# Minibinder replacements against an Adhaeribacter PepSY-like protein

Target sequence: MKALTLALFLSASSFFSFAQDIKETEVPSVVMNSFKGQFADALKPEWEKKGSNYEVEFNSGTIERKVILDASGKVLMQKQEIALTELPASIASALKQNYGSYELEEAEKIEFDGKTYYEVELERFFLGKELVLTAEGKETKLPY

Starting binder: SAEEIDRILQIMIRIGRFKIRIYQAGLASGKLGQWLRQKFTRAIGRQREKIAIAKRALRINRALQ

The target is a putative beta-lactamase-inhibitor-like PepSY-like domain-containing protein from Adhaeribacter, possibly just one domain of it. The site includes glutamate-rich strands, a loop bearing Phe125 and Phe126, and a hydrophobic N-terminal stretch. The 65-residue binder meets it mainly through two helices.

Every structure and binding outcome here is computed from a modelled interface, not measured. Each mutant is made from, and compared with, the incumbent, the best design so far. Replacements are always in the binder.

## Ile15Leu, Lys19Val and Lys39Arg

Would these replacements be a predicted step backward?

Prediction: Yes, binding worsens sharply. In the incumbent, Ile15 rests on target Phe126, Lys19 touches target Phe9 and Phe126 and pairs with Glu123, and Lys39 pairs with target Glu108 and Glu121. The mutant has no reliable pose. Valine cannot form a salt bridge, which may matter, but no single replacement can be blamed.

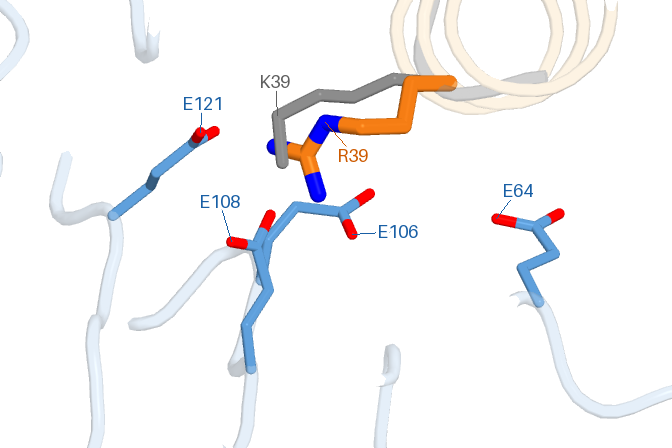
Lys39Arg overlaid on the earlier pose near target Glu108 and Glu121, with the old side chain gray, the new one orange and target residues blue. Each close-up shows one of several predicted models, with close polar atoms joined by dashes; the text goes by what most predictions agree on, which may be fewer bonds.

## Lys39Glu and Gln47His

I'm deciding whether to order this mutant. Is it expected to bind better or worse than the incumbent?

Prediction: Much worse. Both positions lie in helix 2, where Gln47 only grazes target Glu123 and Lys39 bridges to Glu108 and Glu121. The model cannot place the mutant confidently, plausibly because the new glutamate repels Lys39's former partners.

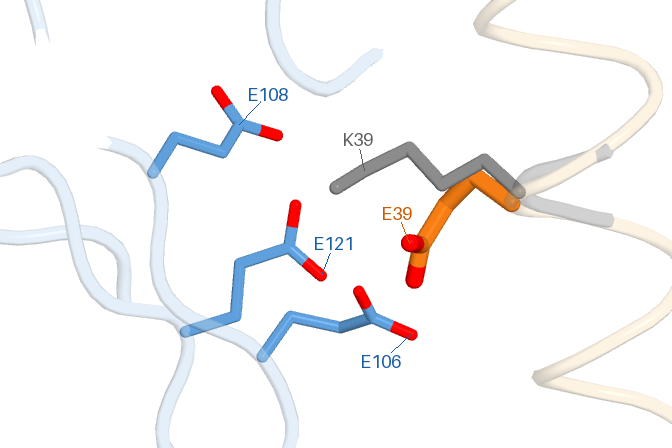
Lys39Glu overlaid on the earlier pose near target Glu106, Glu108 and Glu121.

## Ile15Leu

True or false: Ile15Leu would boost predicted affinity.

Prediction: False; affinity stays about level. Leucine lies against target Phe126 as isoleucine does, and binder Ile22 picks up target Phe9. Either hydrophobic shape seems to suit this helix 1 position. The starting design remains the incumbent.

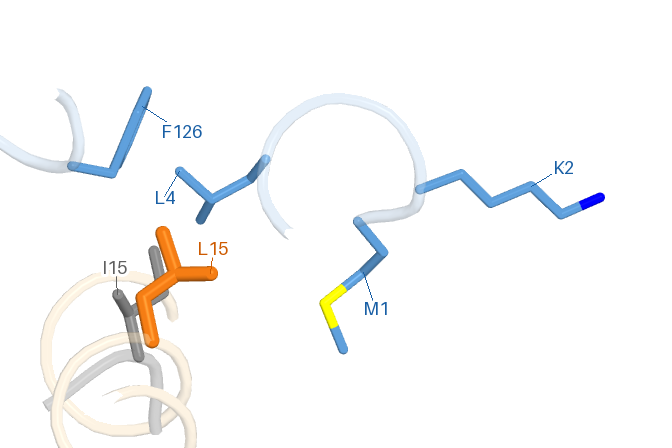
Ile15Leu with target Leu4 and Phe126.

## Arg46Glu and Lys50Asp

What's the computed verdict on this pair?

Prediction: Unfavourable, with far weaker binding. On helix 2, Arg46 forms salt bridges with target Glu105 and Glu106, and Lys50 with Glu103, Glu105 and Glu123. No convincing pose survives the replacements, probably because they set acids against acids.

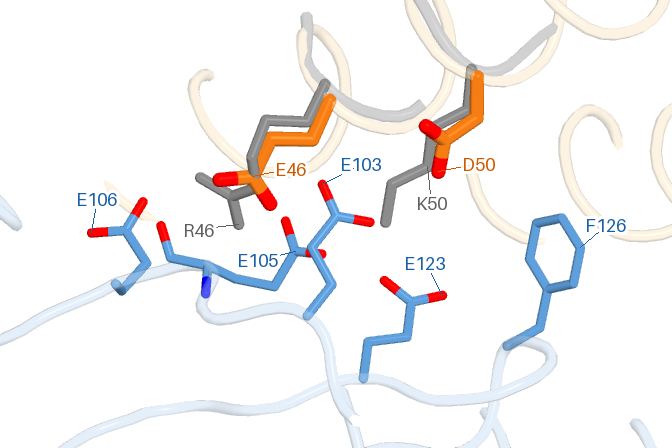
Arg46Glu and Lys50Asp overlaid on the earlier pose near target Glu103, Glu105, Glu106 and Glu123.

## Phe40Tyr

Is Phe40Tyr predicted to bind worse than the incumbent?

Prediction: No, it is roughly equivalent. Phe40, in helix 2, leans on target Leu10, whereas tyrosine, with its added hydroxyl, makes no lasting target contact. That packing appears dispensable. The replacement is not kept.

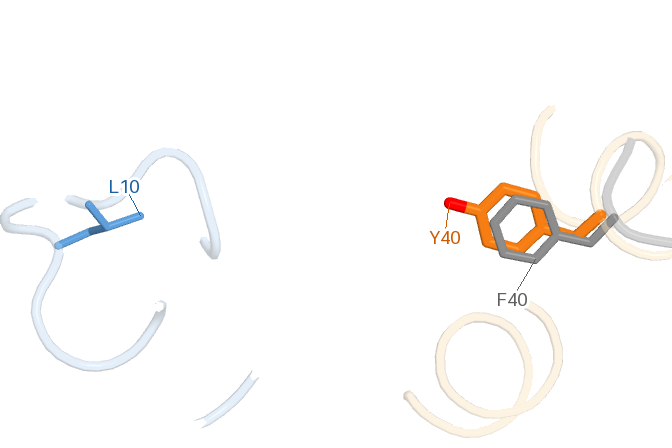
Phe40Tyr with target Leu10.

## Lys39Glu

In the model, does Lys39Glu tighten or loosen the complex?

Prediction: It loosens the complex greatly. Without the lysine that pairs with target Glu108 and Glu121, no dependable pose emerges. This reversal alone is enough for a large loss, suggesting that the acidic patch needs an opposing positive charge.

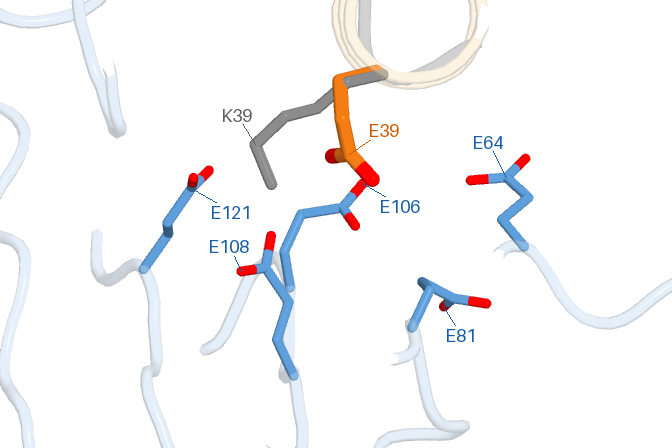
Lys39Glu overlaid on the earlier pose among target Glu81, Glu106, Glu108 and Glu121.

## Phe40Lys and Arg46Lys

Would this pair be a step backward in the model?

Prediction: Yes, binding worsens. The incumbent sets Phe40 against target Leu10 and Arg46 against Glu105 and Glu106; the mutant's placement is uncertain. A charge at 40 may suit its hydrophobic neighbour poorly, or lysine at 46 may miss arginine's broader hydrogen bonding.

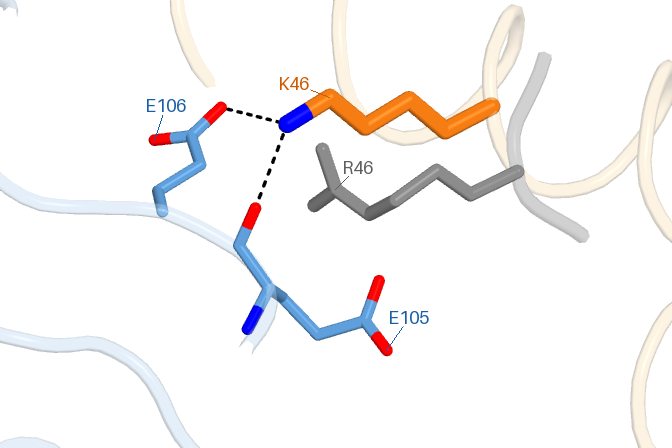
Arg46Lys with target Glu105 and Glu106.

## Gly33Pro

Before I order Gly33Pro, should I expect better or worse binding?

Prediction: Worse; binding drops steeply. Gly33, in the loop just before helix 2, only brushes target Glu46 and Glu57, yet proline leaves no trustworthy pose. Its rigid ring may distort the neighbouring backbone, where binder Gln34 and Trp35 hydrogen-bond to target Glu57.

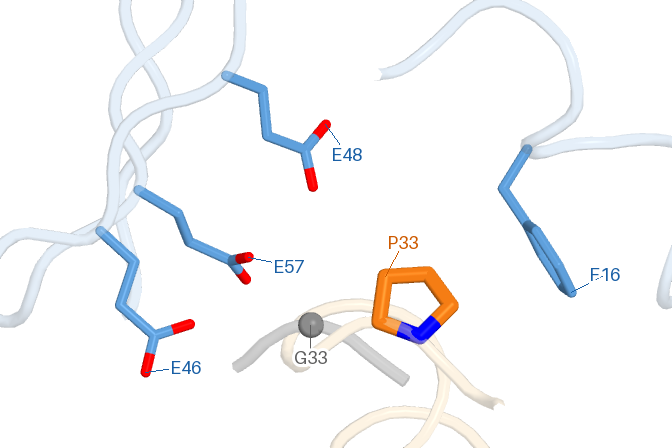
Gly33Pro with target Glu46 and Glu57.

## Phe18Ala and Phe40Tyr

True or false: this pair would raise computed affinity.

Prediction: False; affinity hardly moves. Position 18, in helix 1, has no steady target contact as phenylalanine or alanine, and Tyr40 again gives up target Leu10. Neither phenylalanine seems essential here. The incumbent stays.

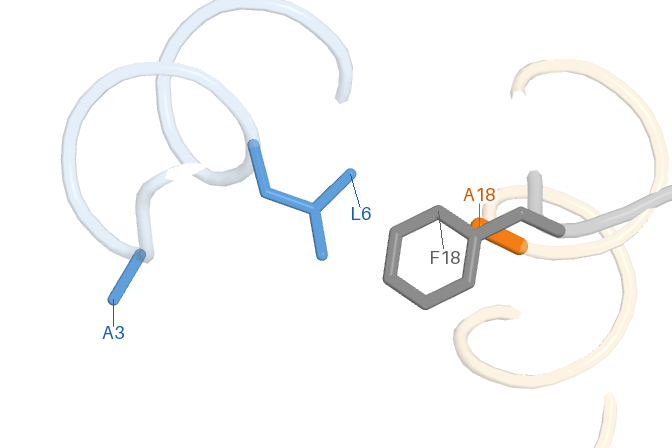
Phe18Ala with target Ala3 and Leu6.

## Ile22Tyr, Arg42Tyr and Arg46Tyr

What's the model's verdict on these tyrosines?

Prediction: Strongly unfavourable. Ile22, in helix 1, nestles against target Leu6 and Leu10. On helix 2, Arg42 pairs with target Glu64 and Glu106, and Arg46 with Glu105 and Glu106. The mutant cannot be placed reliably. Neutral rings cannot replace salt bridges, though extra bulk at 22 could also contribute.

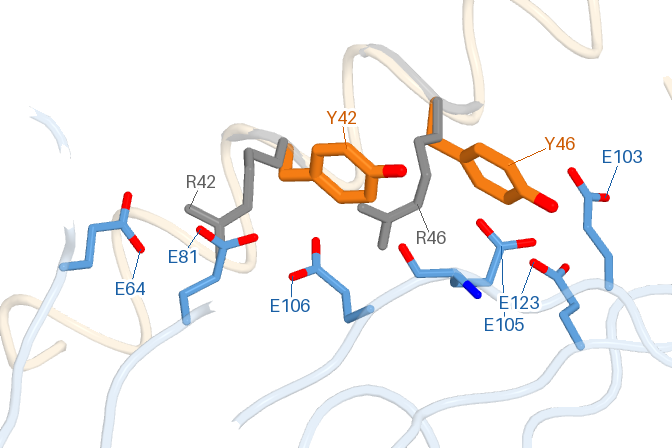
Arg42Tyr and Arg46Tyr overlaid on the earlier pose near target Glu64, Glu105 and Glu106.

## Gln38Asn

Is Gln38Asn worse than the incumbent in predicted binding?

Prediction: No, it is better. Gln38, in helix 2, hydrogen-bonds to target Asn59 while resting on Glu64. Asparagine, one carbon shorter, keeps that packing and moves its hydrogen bond to Glu64, perhaps a better match for its reach. Binder Met12 also gains target Phe125, while Arg42 stops packing on target Glu81. This mutant becomes the incumbent.

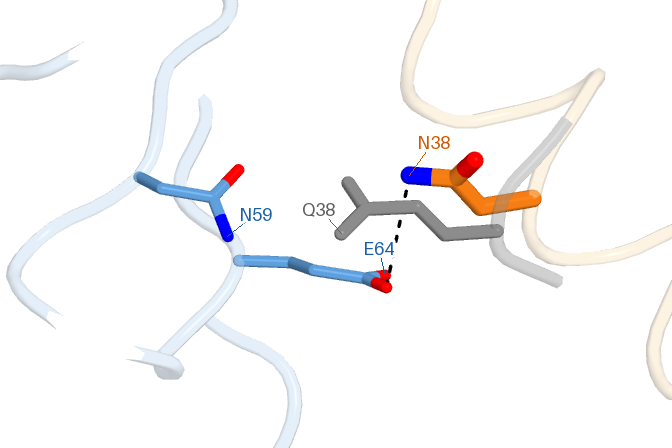
Gln38Asn with target Asn59 and Glu64.

## Met12Leu, Ile15Leu and Phe18Leu

Do these helix 1 replacements tighten or loosen the modelled complex?

Prediction: Neither; it is about as tight as before. The pose shifts, and position 12 trades target Phe125 for Phe126. Leu15 stays on Phe126, and position 18 still lacks a steady partner. One hydrophobic contact may simply offset another. None of these is adopted here.

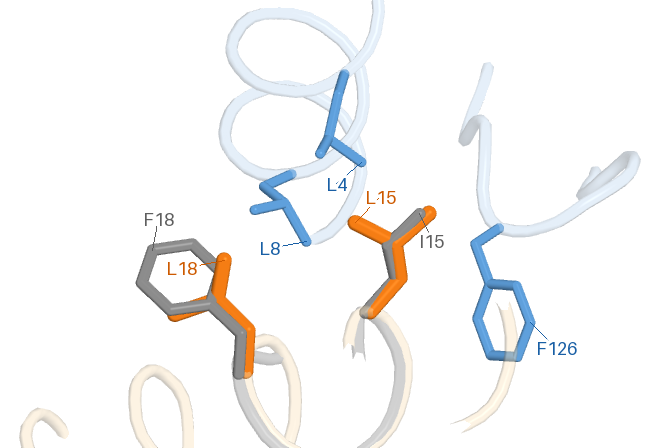
Ile15Leu and Phe18Leu near target Leu4, Leu8 and Phe126, with the old binder overlaid on the new pose.

## Ile15Leu with Asn38 in place

Would Ile15Leu now be a predicted step backward?

Prediction: No, more like standing still. Target Phe126 again accepts either isomer, as suits a contact that needs hydrophobic bulk more than exact branching. The incumbent keeps isoleucine.

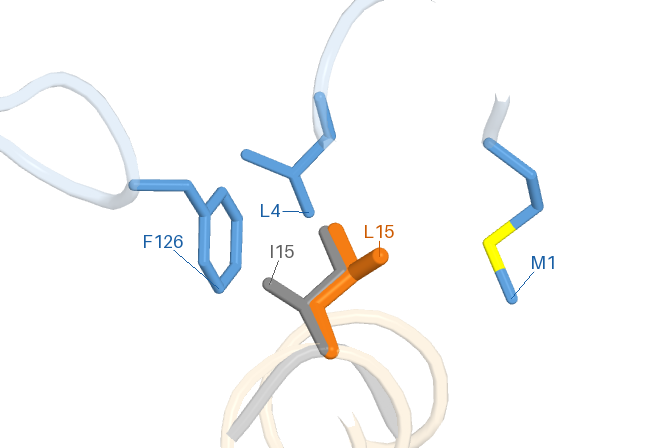
Ile15Leu near target Leu4 and Phe126, with the old binder overlaid on the new pose.

## Trp35Glu

I'm weighing an order for Trp35Glu. Is it expected to bind better or worse?

Prediction: Far worse. Trp35, early in helix 2, lies across target Glu57, Glu64, Arg65, Lys66, Lys79, Gln80, Glu81 and Glu108. With glutamate, no credible pose remains. The likely cause is losing a broad ring that covers these side chains while adding negative charge among acids.

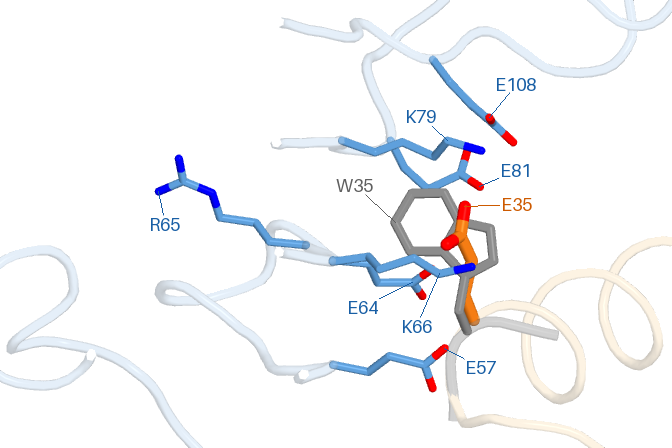
Trp35Glu overlaid on the earlier pose among target Glu57, Lys66, Lys79 and Glu81.

## Gly30Lys

True or false: Gly30Lys would boost modelled affinity.

Prediction: False; affinity goes down. Neither residue holds a target contact from this loop position, but the pose shifts and binder Met12 loses target Phe125. Direct contacts do not explain this; the loop may need glycine's flexibility.

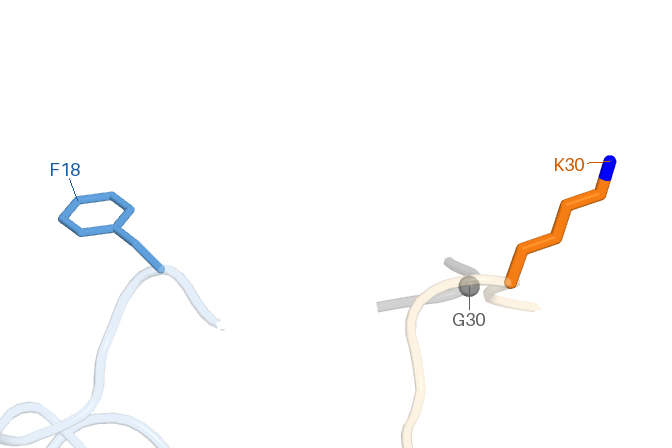
Gly30Lys with target Phe18.

## Met12Leu, Ile15Leu and Gly45Pro

What's the computed verdict on this trio?

Prediction: Favourable: binding improves. In a shifted pose, Leu12 touches both target Phe125 and Phe126, where methionine reaches only Phe125, and Leu15 keeps Phe126. Binder Phe18 gains target Leu8, and binder Lys50 packs against target Glu123 and Phe126.

Position 45, in helix 2, has no steady target contact before or after. Since both leucines also appear in a neutral mutant, proline may help by reshaping the helix, but it is never tested alone. All three pass into the new incumbent.

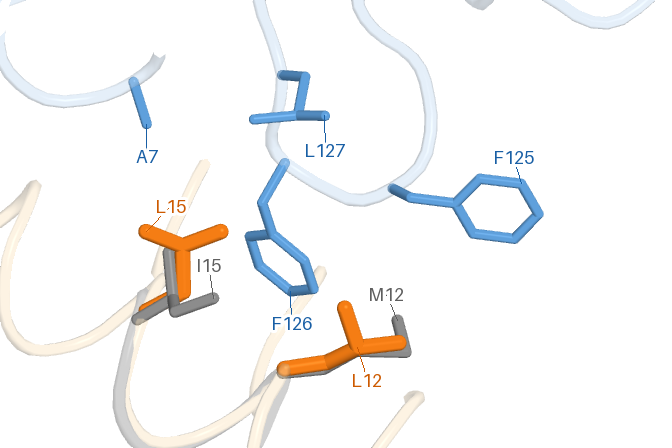
Met12Leu and Ile15Leu near target Phe125 and Phe126, with the old binder overlaid on the new pose.

## Arg14Ala and Gln47Lys

Is this mutant predicted to bind worse than the incumbent?

Prediction: No, it is better. Gln47 by now hydrogen-bonds to target Glu123 and touches Phe126. Lysine keeps Phe126, packs against Glu123 and forms salt bridges with Glu105 and Glu123, while binder Lys50 stops packing on Glu123. Position 14, in helix 1, holds no target contact either way. The new charge pairing is the likelier cause, though it is not isolated. Both replacements are kept.

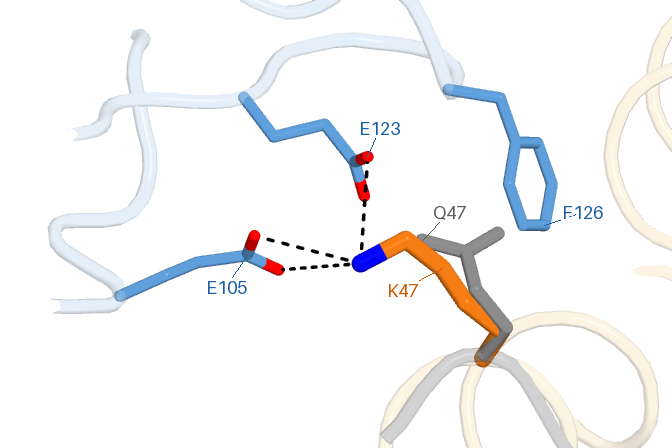
Gln47Lys with target Glu105, Glu123 and Phe126.

## Ile8Phe

In the model, does Ile8Phe tighten or loosen the complex?

Prediction: It tightens the complex. Ile8, early in helix 1, has no steady partner, but the larger phenylalanine reaches target Phe125. This aromatic packing apparently outweighs the loss of contacts between binder Leu15 and target Leu4, and binder Lys19 and target Leu8. Phe8 joins the incumbent.

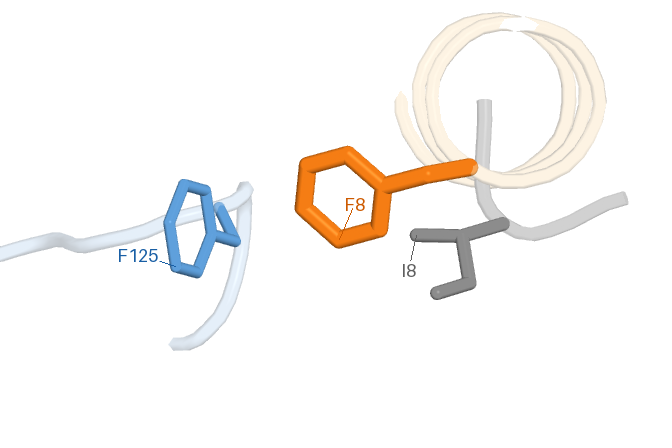
Ile8Phe with target Phe125.

## Leu12Met and Phe40Ile

Would this pair be a predicted step backward?

Prediction: Yes, binding worsens. Methionine keeps leucine's contacts with target Phe125 and Phe126. Ile40 reaches target Phe15, whereas Phe40 now has no steady partner, and binder Leu32 and Gln34 gain packing on target Phe15 and Glu46 respectively. However, binder Lys47 loses its salt bridge to target Glu105 and its packing on Glu123, which may outweigh those gains. Neither replacement is isolated, and neither is kept.

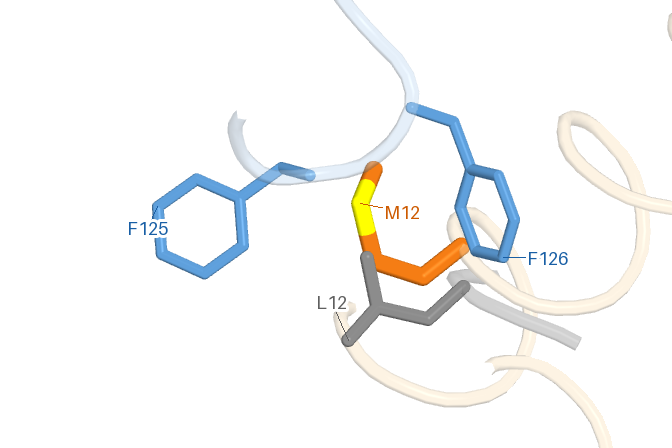
Leu12Met with target Phe125 and Phe126.

## The resulting design

The best design overall carries Ile8Phe, Met12Leu, Arg14Ala, Ile15Leu, Gln38Asn, Gly45Pro and Gln47Lys. It is predicted to bind far better than the start, with a confidently modelled interface.

Final binder: SAEEIDRFLQILIALGRFKIRIYQAGLASGKLGQWLRNKFTRAIPRKREKIAIAKRALRINRALQ

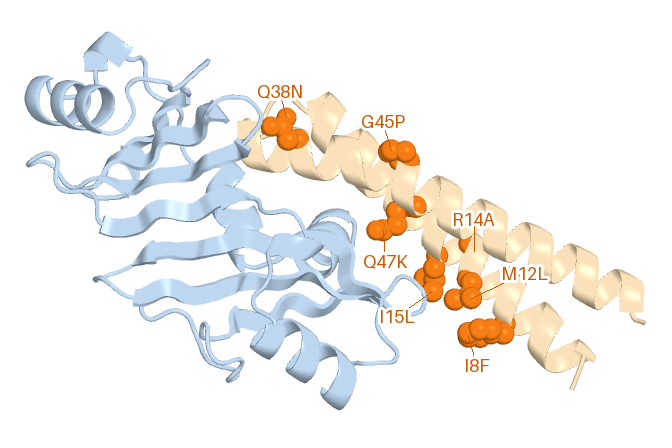
The whole final complex, with the target pale blue, the binder pale orange and side chains that differ from the start as orange spheres.

## What this target wants

The predictions favor a positively charged binder face against the target's glutamates. Lys39, Arg42, Arg46, Lys47 and Lys50 provide it along helix 2, joined by Arg37 at target Glu46 and, from helix 1, Lys19 at target Glu123. They also favor Trp35's broad ring across the target strands and a short amide at binder position 38 for target Glu64.

Against target Phe125 and Phe126, the model prefers hydrophobic side chains: phenylalanine at binder position 8, leucine at 12, and leucine or isoleucine at 15. The support for Leu12, Pro45 and Lys47 comes only from combined replacements.

The predictions argue against acids at binder positions 35 and 39 or at 46 and 50 together, and against proline at 33 or lysine at 30 in the loop. Position 40 tolerates tyrosine, but mutants carrying lysine or isoleucine there, each with another replacement, are predicted to bind worse.